The target is nuclear receptor 2C2-associated protein from Daphnia.

Target sequence: MTLIPSKDITAKVSSVLGREVKSYGKQFLFDGCDQTCWNSDEGTPQWVMVQFAKPVPVTKFEIQFQGGFAAKSICLQRTSTDSGVTKLETIKTYYPEDVNSIQSFHIPDTPLLTDNLKFLFPEGTDMFGRMIVYKLNLYQDL

Starting minibinder sequence: NRRIRSKKAWVKQTKEELRDFTEEYENIGDKNSKEGKETLAKVEYLIKLLALLEVDLQETIASQ

This is the structural model for those sequences.
């Protein structure tokens, strides 16, 4: 299993705390730095979308939250477009712990060949719907 | 040390929120109203969150 390099990932996030993109934006999810993070704004749901230039055989992901601002669940999804119709597929729902340590989750029926993924966080542990993610590592079968 | 500054900022913000909602709760005339119960729930939550964040901050400082 090989880490997908940050240069191969284009990302969007649901929100950024106070719209302070330089401080808390999506770029910090993939930079490998424990000192930087994505901070969402208030509300639910929160999400991270990733796009690859070419389909990638994804095998697992790792995620690190700030305890107190974690997800109660992660719905891993992807989209496909067939004859102009975009269809959303839920691959699996995961239930991470509300802890500071990095957590690993395997994708079923691996590798999943896809050019996109969505990490939907329908509900977080914070009453106000705030999320803090230090890392989101994606792994491929090479 | 950016992580410690960020965690300190969250502790400070949580203390400010706890203070503000505690004051709001004290000023509610009917504490058994929906508004009173919802404000109390926020206060109780922020007490728990603050305790968690303070412990995590101290552990992060100690690990430097």
């Amino acid at each position: 299993m090989t880490l997908i390099p940050s240069k191969d990932i284009t990302a969007k996030v649901s929100s950024v705390l106070g719209r302070e993109v330089k401080s808390y934006g999506k770029q910090f999810l993939f930079d490998g730095c424990d000192q930087t993070c994505w901070n969402s704004d208030e509300g639910t749901p929160q999400w991270v979308m990733v796009q690859f230039a070419k389909p990638v055989p994804v095998t697992k992901f790792e995620i690190q939250f700030q305890g107190g601002f974690a997800a109660k669940s992660i719905c891993l999804q992807r989209t496909s477009t067939d004859s102009g119709v975009t269809k959303l597929e839920t691959i699996k729902t995961y239930y991470p712990e509300d802890v500071n340590s990095i957590q690993s989750f395997h994708i079923p029926d691996t590798p999943l060949l896809t050019d996109n993924l969505k990490f939907l966080f329908p509900e977080g542990t914070d009453m106000f719907g705030r999320m803090i993610v230090y890392k989101l590592n994606l792994y491929q079968d090479l | 040390n950016r992580r410690i500054r960020s965690k300190k900022a969250w502790v400070k913000q949580t203390k400010e929120e706890l203070r503000d909602f505690t004051e709001e709760y004290e000023n509610i005339g009917d504490k058994n109203s929906k508004e009173g119960k919802e404000t109390l729930a926020k206060v109780e939550y922020l007490i728990k969150l603050l305790a968690l964040l303070e412990v995590d901050l101290q552990e992060t400082i100690a690990s430097q």

All structures here are computer models, and the effects on binding are predicted from them, not measured.

## Candidate 1: R3K

Binder Arg3, on helix 1, lies against target Asp34, Gln35 and Tyr134, with hydrogen bonds to Gln35 and the Asp34 backbone. With R3K, predicted binding is essentially unaffected, and the starting design remains the current lead. Lysine loses the packing on Asp34 but keeps the hydrogen bonds, suggesting that either long, positive side chain serves.

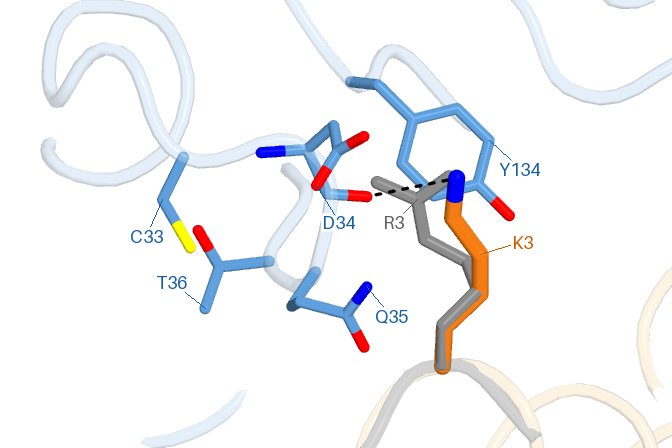
R3K beside target Asp34, Gln35 and Tyr134, with the old side chain gray, the new one orange and target residues blue. Here and below, any dashes link polar atoms that lie close in one sampled model; the text counts only contacts that most of the models share.

## Candidate 2: R3L and L46F

Binder Arg3, beside target Asp34 and Gln35, becomes leucine, while Leu46 on helix 2, touching target Phe128, becomes phenylalanine. Introducing the pair greatly decreases predicted affinity, and neither is kept. No reliable binding pose emerges, so lost charge and added bulk are both only possible causes.

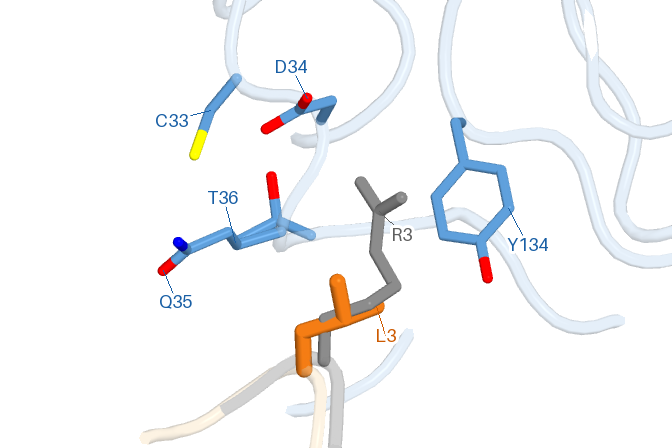
R3L with target Asp34, Gln35 and Tyr134.

## Candidate 3: W10F

Binder Trp10, on helix 1, contacts target Leu17, Phe69, Arg130 and Ile132. One would expect the W10F variant to bind more tightly than the current lead, which it replaces. Phe10 rests on target Gln66 and Ile132. The smaller ring may sit more comfortably in this particular design, though the contacts alone do not explain the gain.

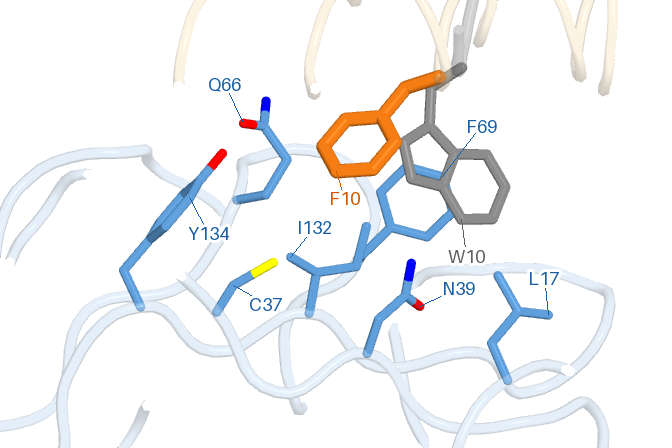
W10F among target Leu17, Gln66, Phe69 and Ile132.

## Candidate 4: K42E

Binder Lys42, on helix 2, leans on target Phe128. Here is what K42E does in the model: it lowers affinity sharply, and it is dropped. The binder cannot be placed with confidence. Glutamate offers the ring a shorter hydrocarbon stretch, and its negative charge may be unwelcome near the target loop carrying Asp126.

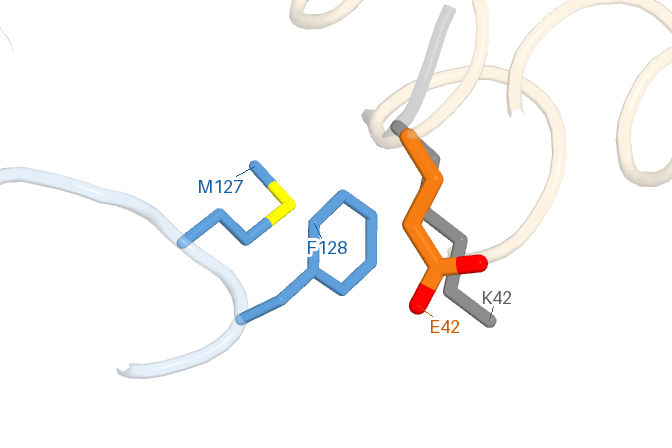
K42E next to target Met127 and Phe128.

## Candidate 5: Q13R and Y45H

Binder Gln13, on helix 1, grazes target Leu17 and Arg130. Binder Tyr45, on helix 2, covers target Asp126, Met127 and Phe128, hydrogen bonding to Asp126 and the Met127 backbone. With these substitutions, predicted binding improves, and both enter the current lead.

His45 preserves tyrosine's contacts with a smaller polar ring, and binder Leu49 gains contact with target Gly68, as does binder Leu52 with Gly67 and Gly68. Helix 2 may therefore sit more snugly. Arg13 lands near target Arg130, a pairing of like charges with no obvious benefit. Neither substitution can be credited alone.

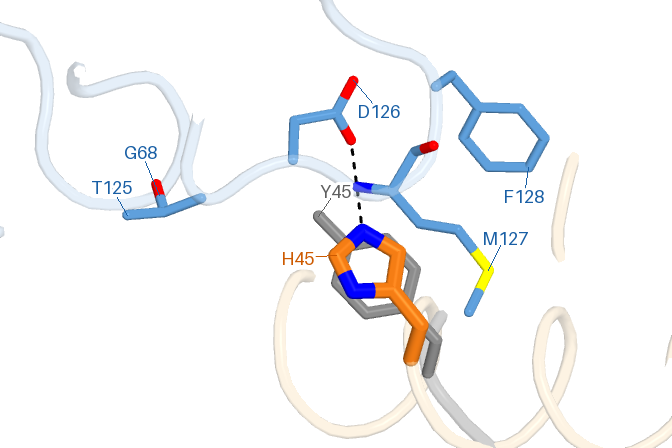
Y45H against target Asp126, Met127 and Phe128.

## Candidate 6: K42M and L53T

On the binder's helix 2, Lys42 touches target Met127 and Phe128, and Leu53 touches target Gln66 and Phe69. Introducing methionine and threonine greatly decreases computed affinity, so the current lead stands. The pose is uncertain. Methionine removes a charge and threonine shortens a hydrophobic side chain, and either could be responsible.

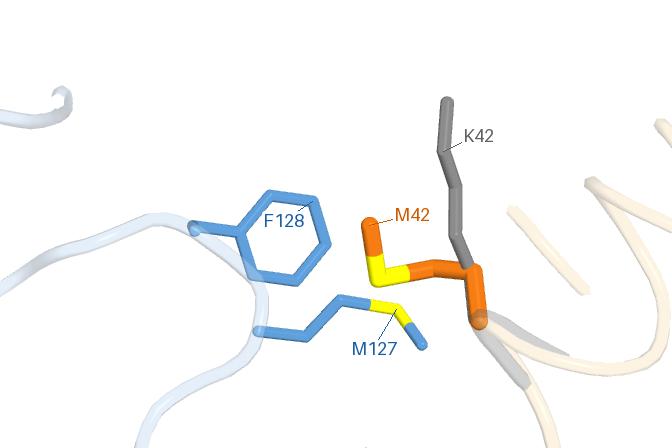
K42M overlaid on the earlier design's pose, near target Met127 and Phe128.

## Candidate 7: F21L and D56L

Binder Phe21, on helix 1, meets target Phe128, while binder Asp56, on helix 2, hydrogen bonds to target Gln66 and Asn100. One would expect this variant to bind far more weakly than the current lead, and it is set aside. There is no dependable structure to inspect, but a leucine side chain can supply neither the aromatic ring nor the hydrogen bonds, which may explain the loss.

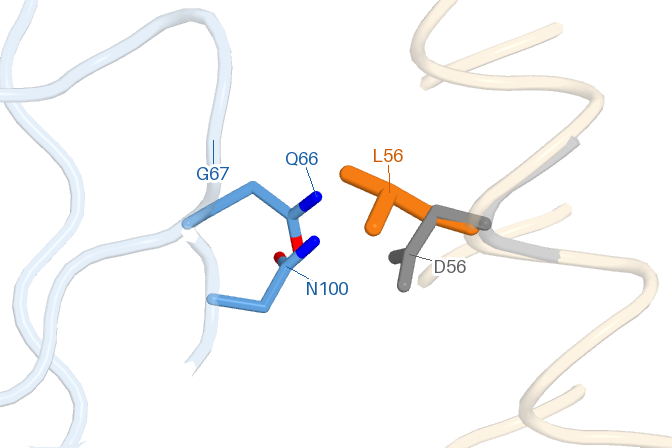
D56L overlaid on the earlier design's pose, near target Gln66, Gly67 and Asn100.

## Candidate 8: F10L and A41L

Binder Phe10 sits on target Gln66 and Ile132, and binder Ala41, on helix 2, just brushes target Met127. Here is what the two leucines do: they keep predicted affinity about the same, and are not carried forward. Leu10 retains the ring's partners and adds target Phe69, while Leu41 still hardly reaches Met127. Position 10 apparently need not be aromatic.

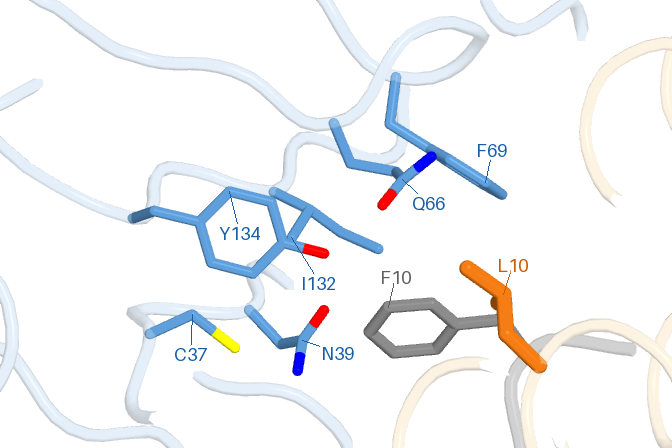
F10L among target Gln66, Phe69 and Ile132.

## Candidate 9: F10W

Binder Phe10, against target Gln66 and Ile132, reverts to tryptophan. As for predicted binding, it is essentially unaffected, and Phe10 stays. Trp10 recovers its contacts with target Leu17, Phe69, Arg130 and Ile132, while binder Arg3 loses a salt bridge that the current lead makes to target Asp34. Phenylalanine's earlier advantage does not show with Arg13 and His45 present, so it may depend on context.

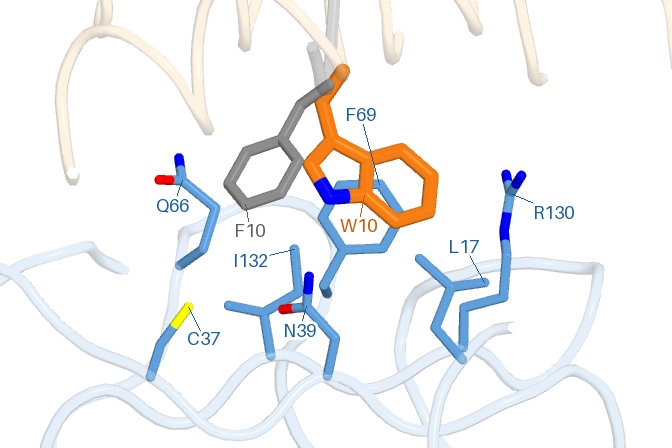
F10W among target Leu17, Phe69, Arg130 and Ile132.

## Candidate 10: L53W and D56N

Binder Leu53 contacts target Gln66 and Phe69, and binder Asp56, a turn along the helix, hydrogen bonds to target Gln66 and Asn100. Introducing these substitutions cuts predicted affinity steeply, and both are discarded. The model settles on no clear pose. Tryptophan may be too large here, or neutral asparagine may be a poorer hydrogen bond acceptor for the target's amides.

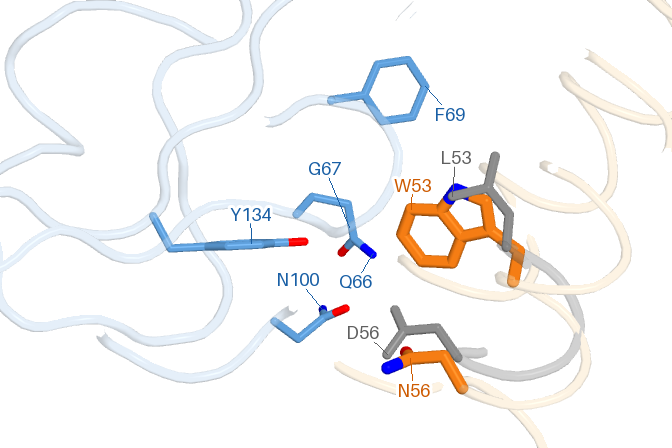
L53W and D56N with target Gln66, Phe69 and Asn100.

## Candidate 11: R3L and L49F

Binder Arg3 forms a salt bridge with target Asp34 and touches Gln35, while binder Leu49, on helix 2, lies over target Gly68 and Phe69. One would expect this variant to bind much more weakly than the current lead, which is retained. No trustworthy pose results. Leucine cannot form the salt bridge, and phenylalanine may crowd the target backbone at Gly68. R3L also appears in candidate 2, but again with a partner, so its own cost is unknown.

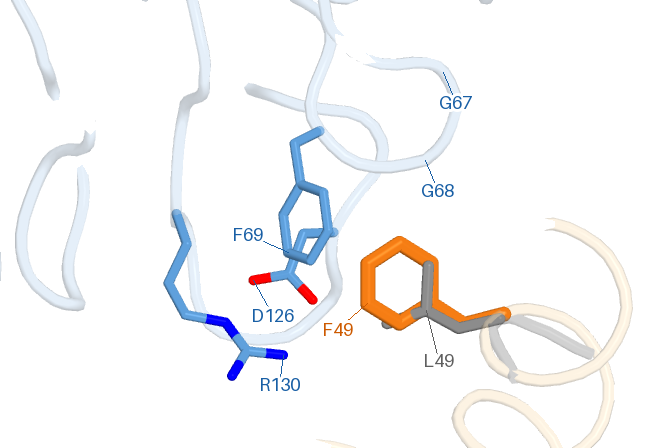
L49F overlaid on the earlier design's pose, near target Gly67, Gly68 and Phe69.

## Candidate 12: F21I and L46Y

Binder Phe21 and Leu46 reach target Phe128 from different helices. Here is what this pair does: it lowers modelled affinity drastically, and is not adopted. The binding geometry is unresolved. Removing one ring and adding a larger side chain on the other helix plausibly distorts the seat for Phe128.

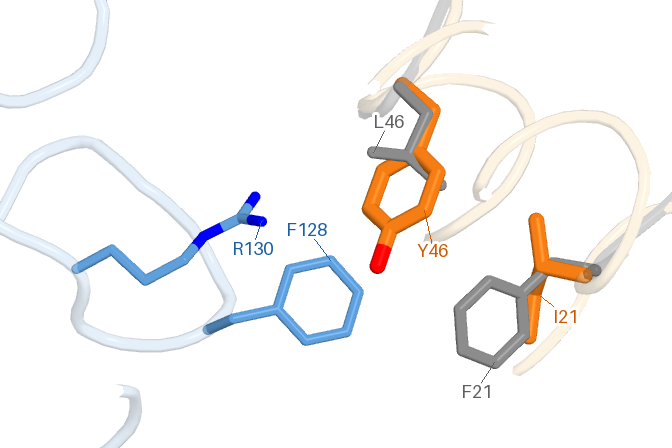
F21I and L46Y overlaid on the earlier design's pose, near target Phe128 and Arg130.

## Candidate 13: L46H and L49I

Binder Leu46 touches target Phe128, and binder Leu49 touches target Gly68 and Phe69. With histidine and isoleucine in their places, predicted binding suffers badly, and both leucines stay. The new residues keep the same partners, but binder Leu52 loses target Gly67 and Gly68, and binder Phe10 loses target Gln66. Added polarity or altered branching may unsettle packing well beyond the substituted sites.

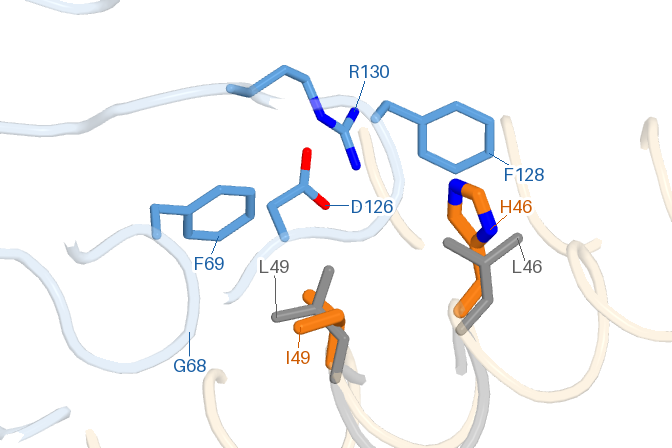
L46H and L49I with target Gly68, Phe69 and Phe128.

## Candidate 14: T22S

Binder Thr22, on helix 1, has no consistent contact with the target. Introducing T22S leaves predicted affinity about unchanged, and the current lead keeps threonine. Serine makes no lasting contact either, which probably explains why the missing methyl group matters little.

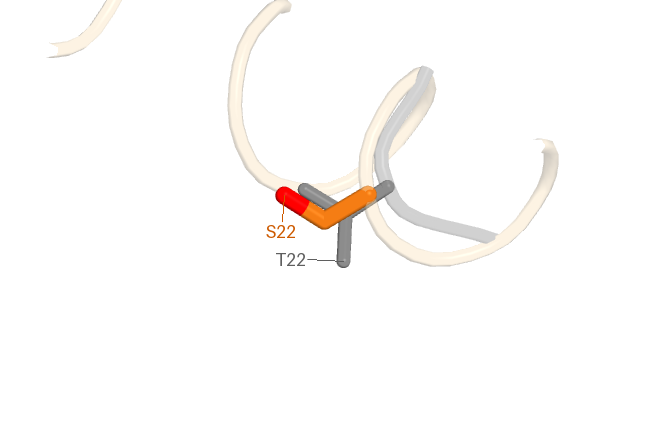
T22S, with no target residue near enough to draw.

## Candidate 15: F10M and A41G

Binder Phe10 contacts target Gln66 and Ile132, and binder Ala41 skims target Met127. One would expect this variant to bind far more weakly than the current lead, and it is dropped. Met10 and Gly41 show the same contacts, so these do not explain the result. Glycine may destabilize helix 2, or flexible methionine may cost more to hold in place.

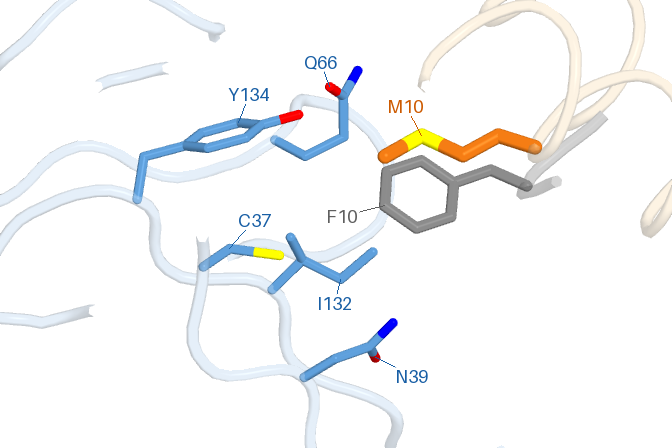
F10M near target Gln66 and Ile132.

## Candidate 16: R3K and S6M

Binder Arg3 pairs with target Asp34 and touches Gln35, while binder Ser6, a turn along helix 1, has no stable target contact. Here is what these substitutions do: they raise predicted affinity, and both join the current lead. Lys3 keeps the salt bridge, and Met6 now reaches target Gln35, Thr36, Cys37 and Tyr134. Since R3K alone is neutral in candidate 1, the new methionine packing is the likelier cause, although S6M is not tested alone.

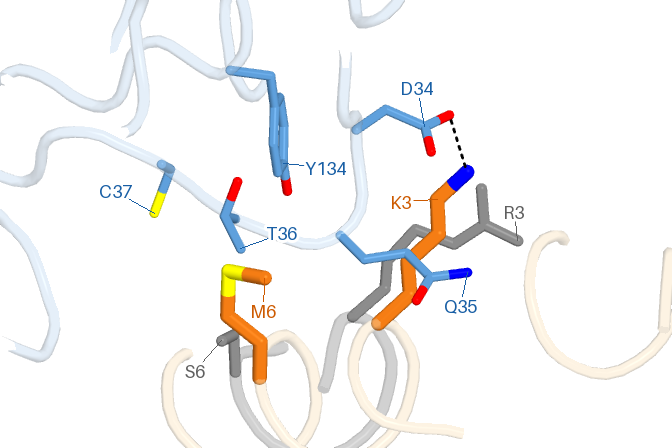
R3K and S6M with target Asp34, Gln35, Thr36, Cys37 and Tyr134.

## Candidate 17: F10N and E17M

Binder Phe10 rests on target Gln66 and Ile132, and binder Glu17, also on helix 1, forms a salt bridge with target Arg130. With this pair, computed binding suffers heavily, and neither is kept. Asn10 touches target Phe69 instead, and Met17 lies on target Phe128 and Arg130 without a charge pairing. The pose shifts: binder Met6 trades target Gln35 and Tyr134 for Tyr24, and binder Leu52 leaves target Gly68. Losing a hydrophobic contact and a salt bridge together may let the binder slip.

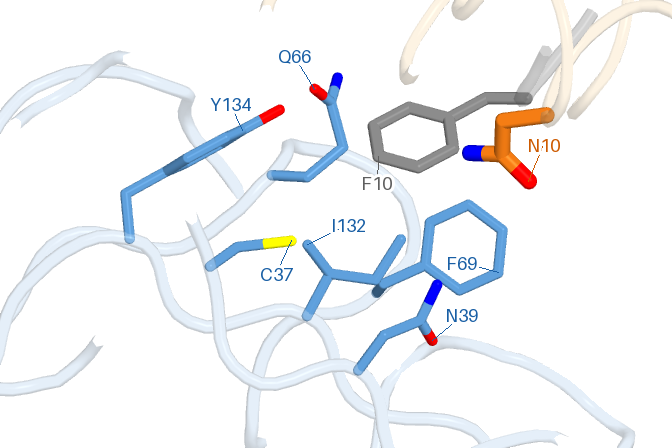
F10N among target Gln66, Phe69 and Ile132.

## The final design

The best design overall is candidate 16, carrying R3K, S6M, W10F, Q13R and Y45H. It is predicted to bind far better than the starting design, and its interface is modelled with confidence.

Final sequence: NRKIRMKKAFVKRTKEELRDFTEEYENIGDKNSKEGKETLAKVEHLIKLLALLEVDLQETIASQ

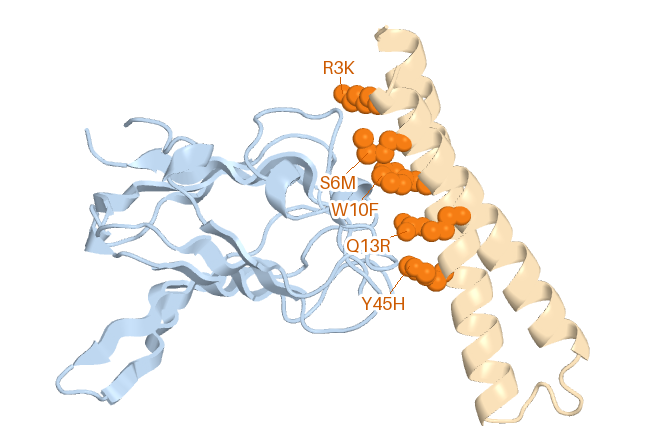
The final complex, with the target pale blue, the binder pale orange and side chains that differ from the start as orange spheres.

## What the target wants

The predictions favor hydrophobic packing on two target loops, flanked by polar contacts. At one loop, binder Phe21, Lys42 and Leu46 gather around target Phe128, while a hydrogen-bonding ring at position 45, histidine or tyrosine, engages target Asp126 and the Met127 backbone. At the other, binder Leu49, Leu52 and Leu53 cover target Gln66 through Phe69, and binder Asp56 hydrogen bonds to target Gln66 and Asn100.

Along helix 1, the predictions favor lysine or arginine at position 3 for target Asp34, methionine at 6 to reach target Cys37 and Tyr134, and glutamate at 17 for target Arg130. Position 10 suits a sizeable hydrophobic residue against target Ile132, with phenylalanine, tryptophan and leucine all accommodated.

The clearest thing to avoid is glutamate at position 42. The predictions also disfavor designs that reshape positions 21, 46, 49 or 53, remove the charges at 3, 17, 42 or 56, or place asparagine or methionine at 10 or glycine at 41. Those warnings all come from paired substitutions, so each residue's share remains uncertain.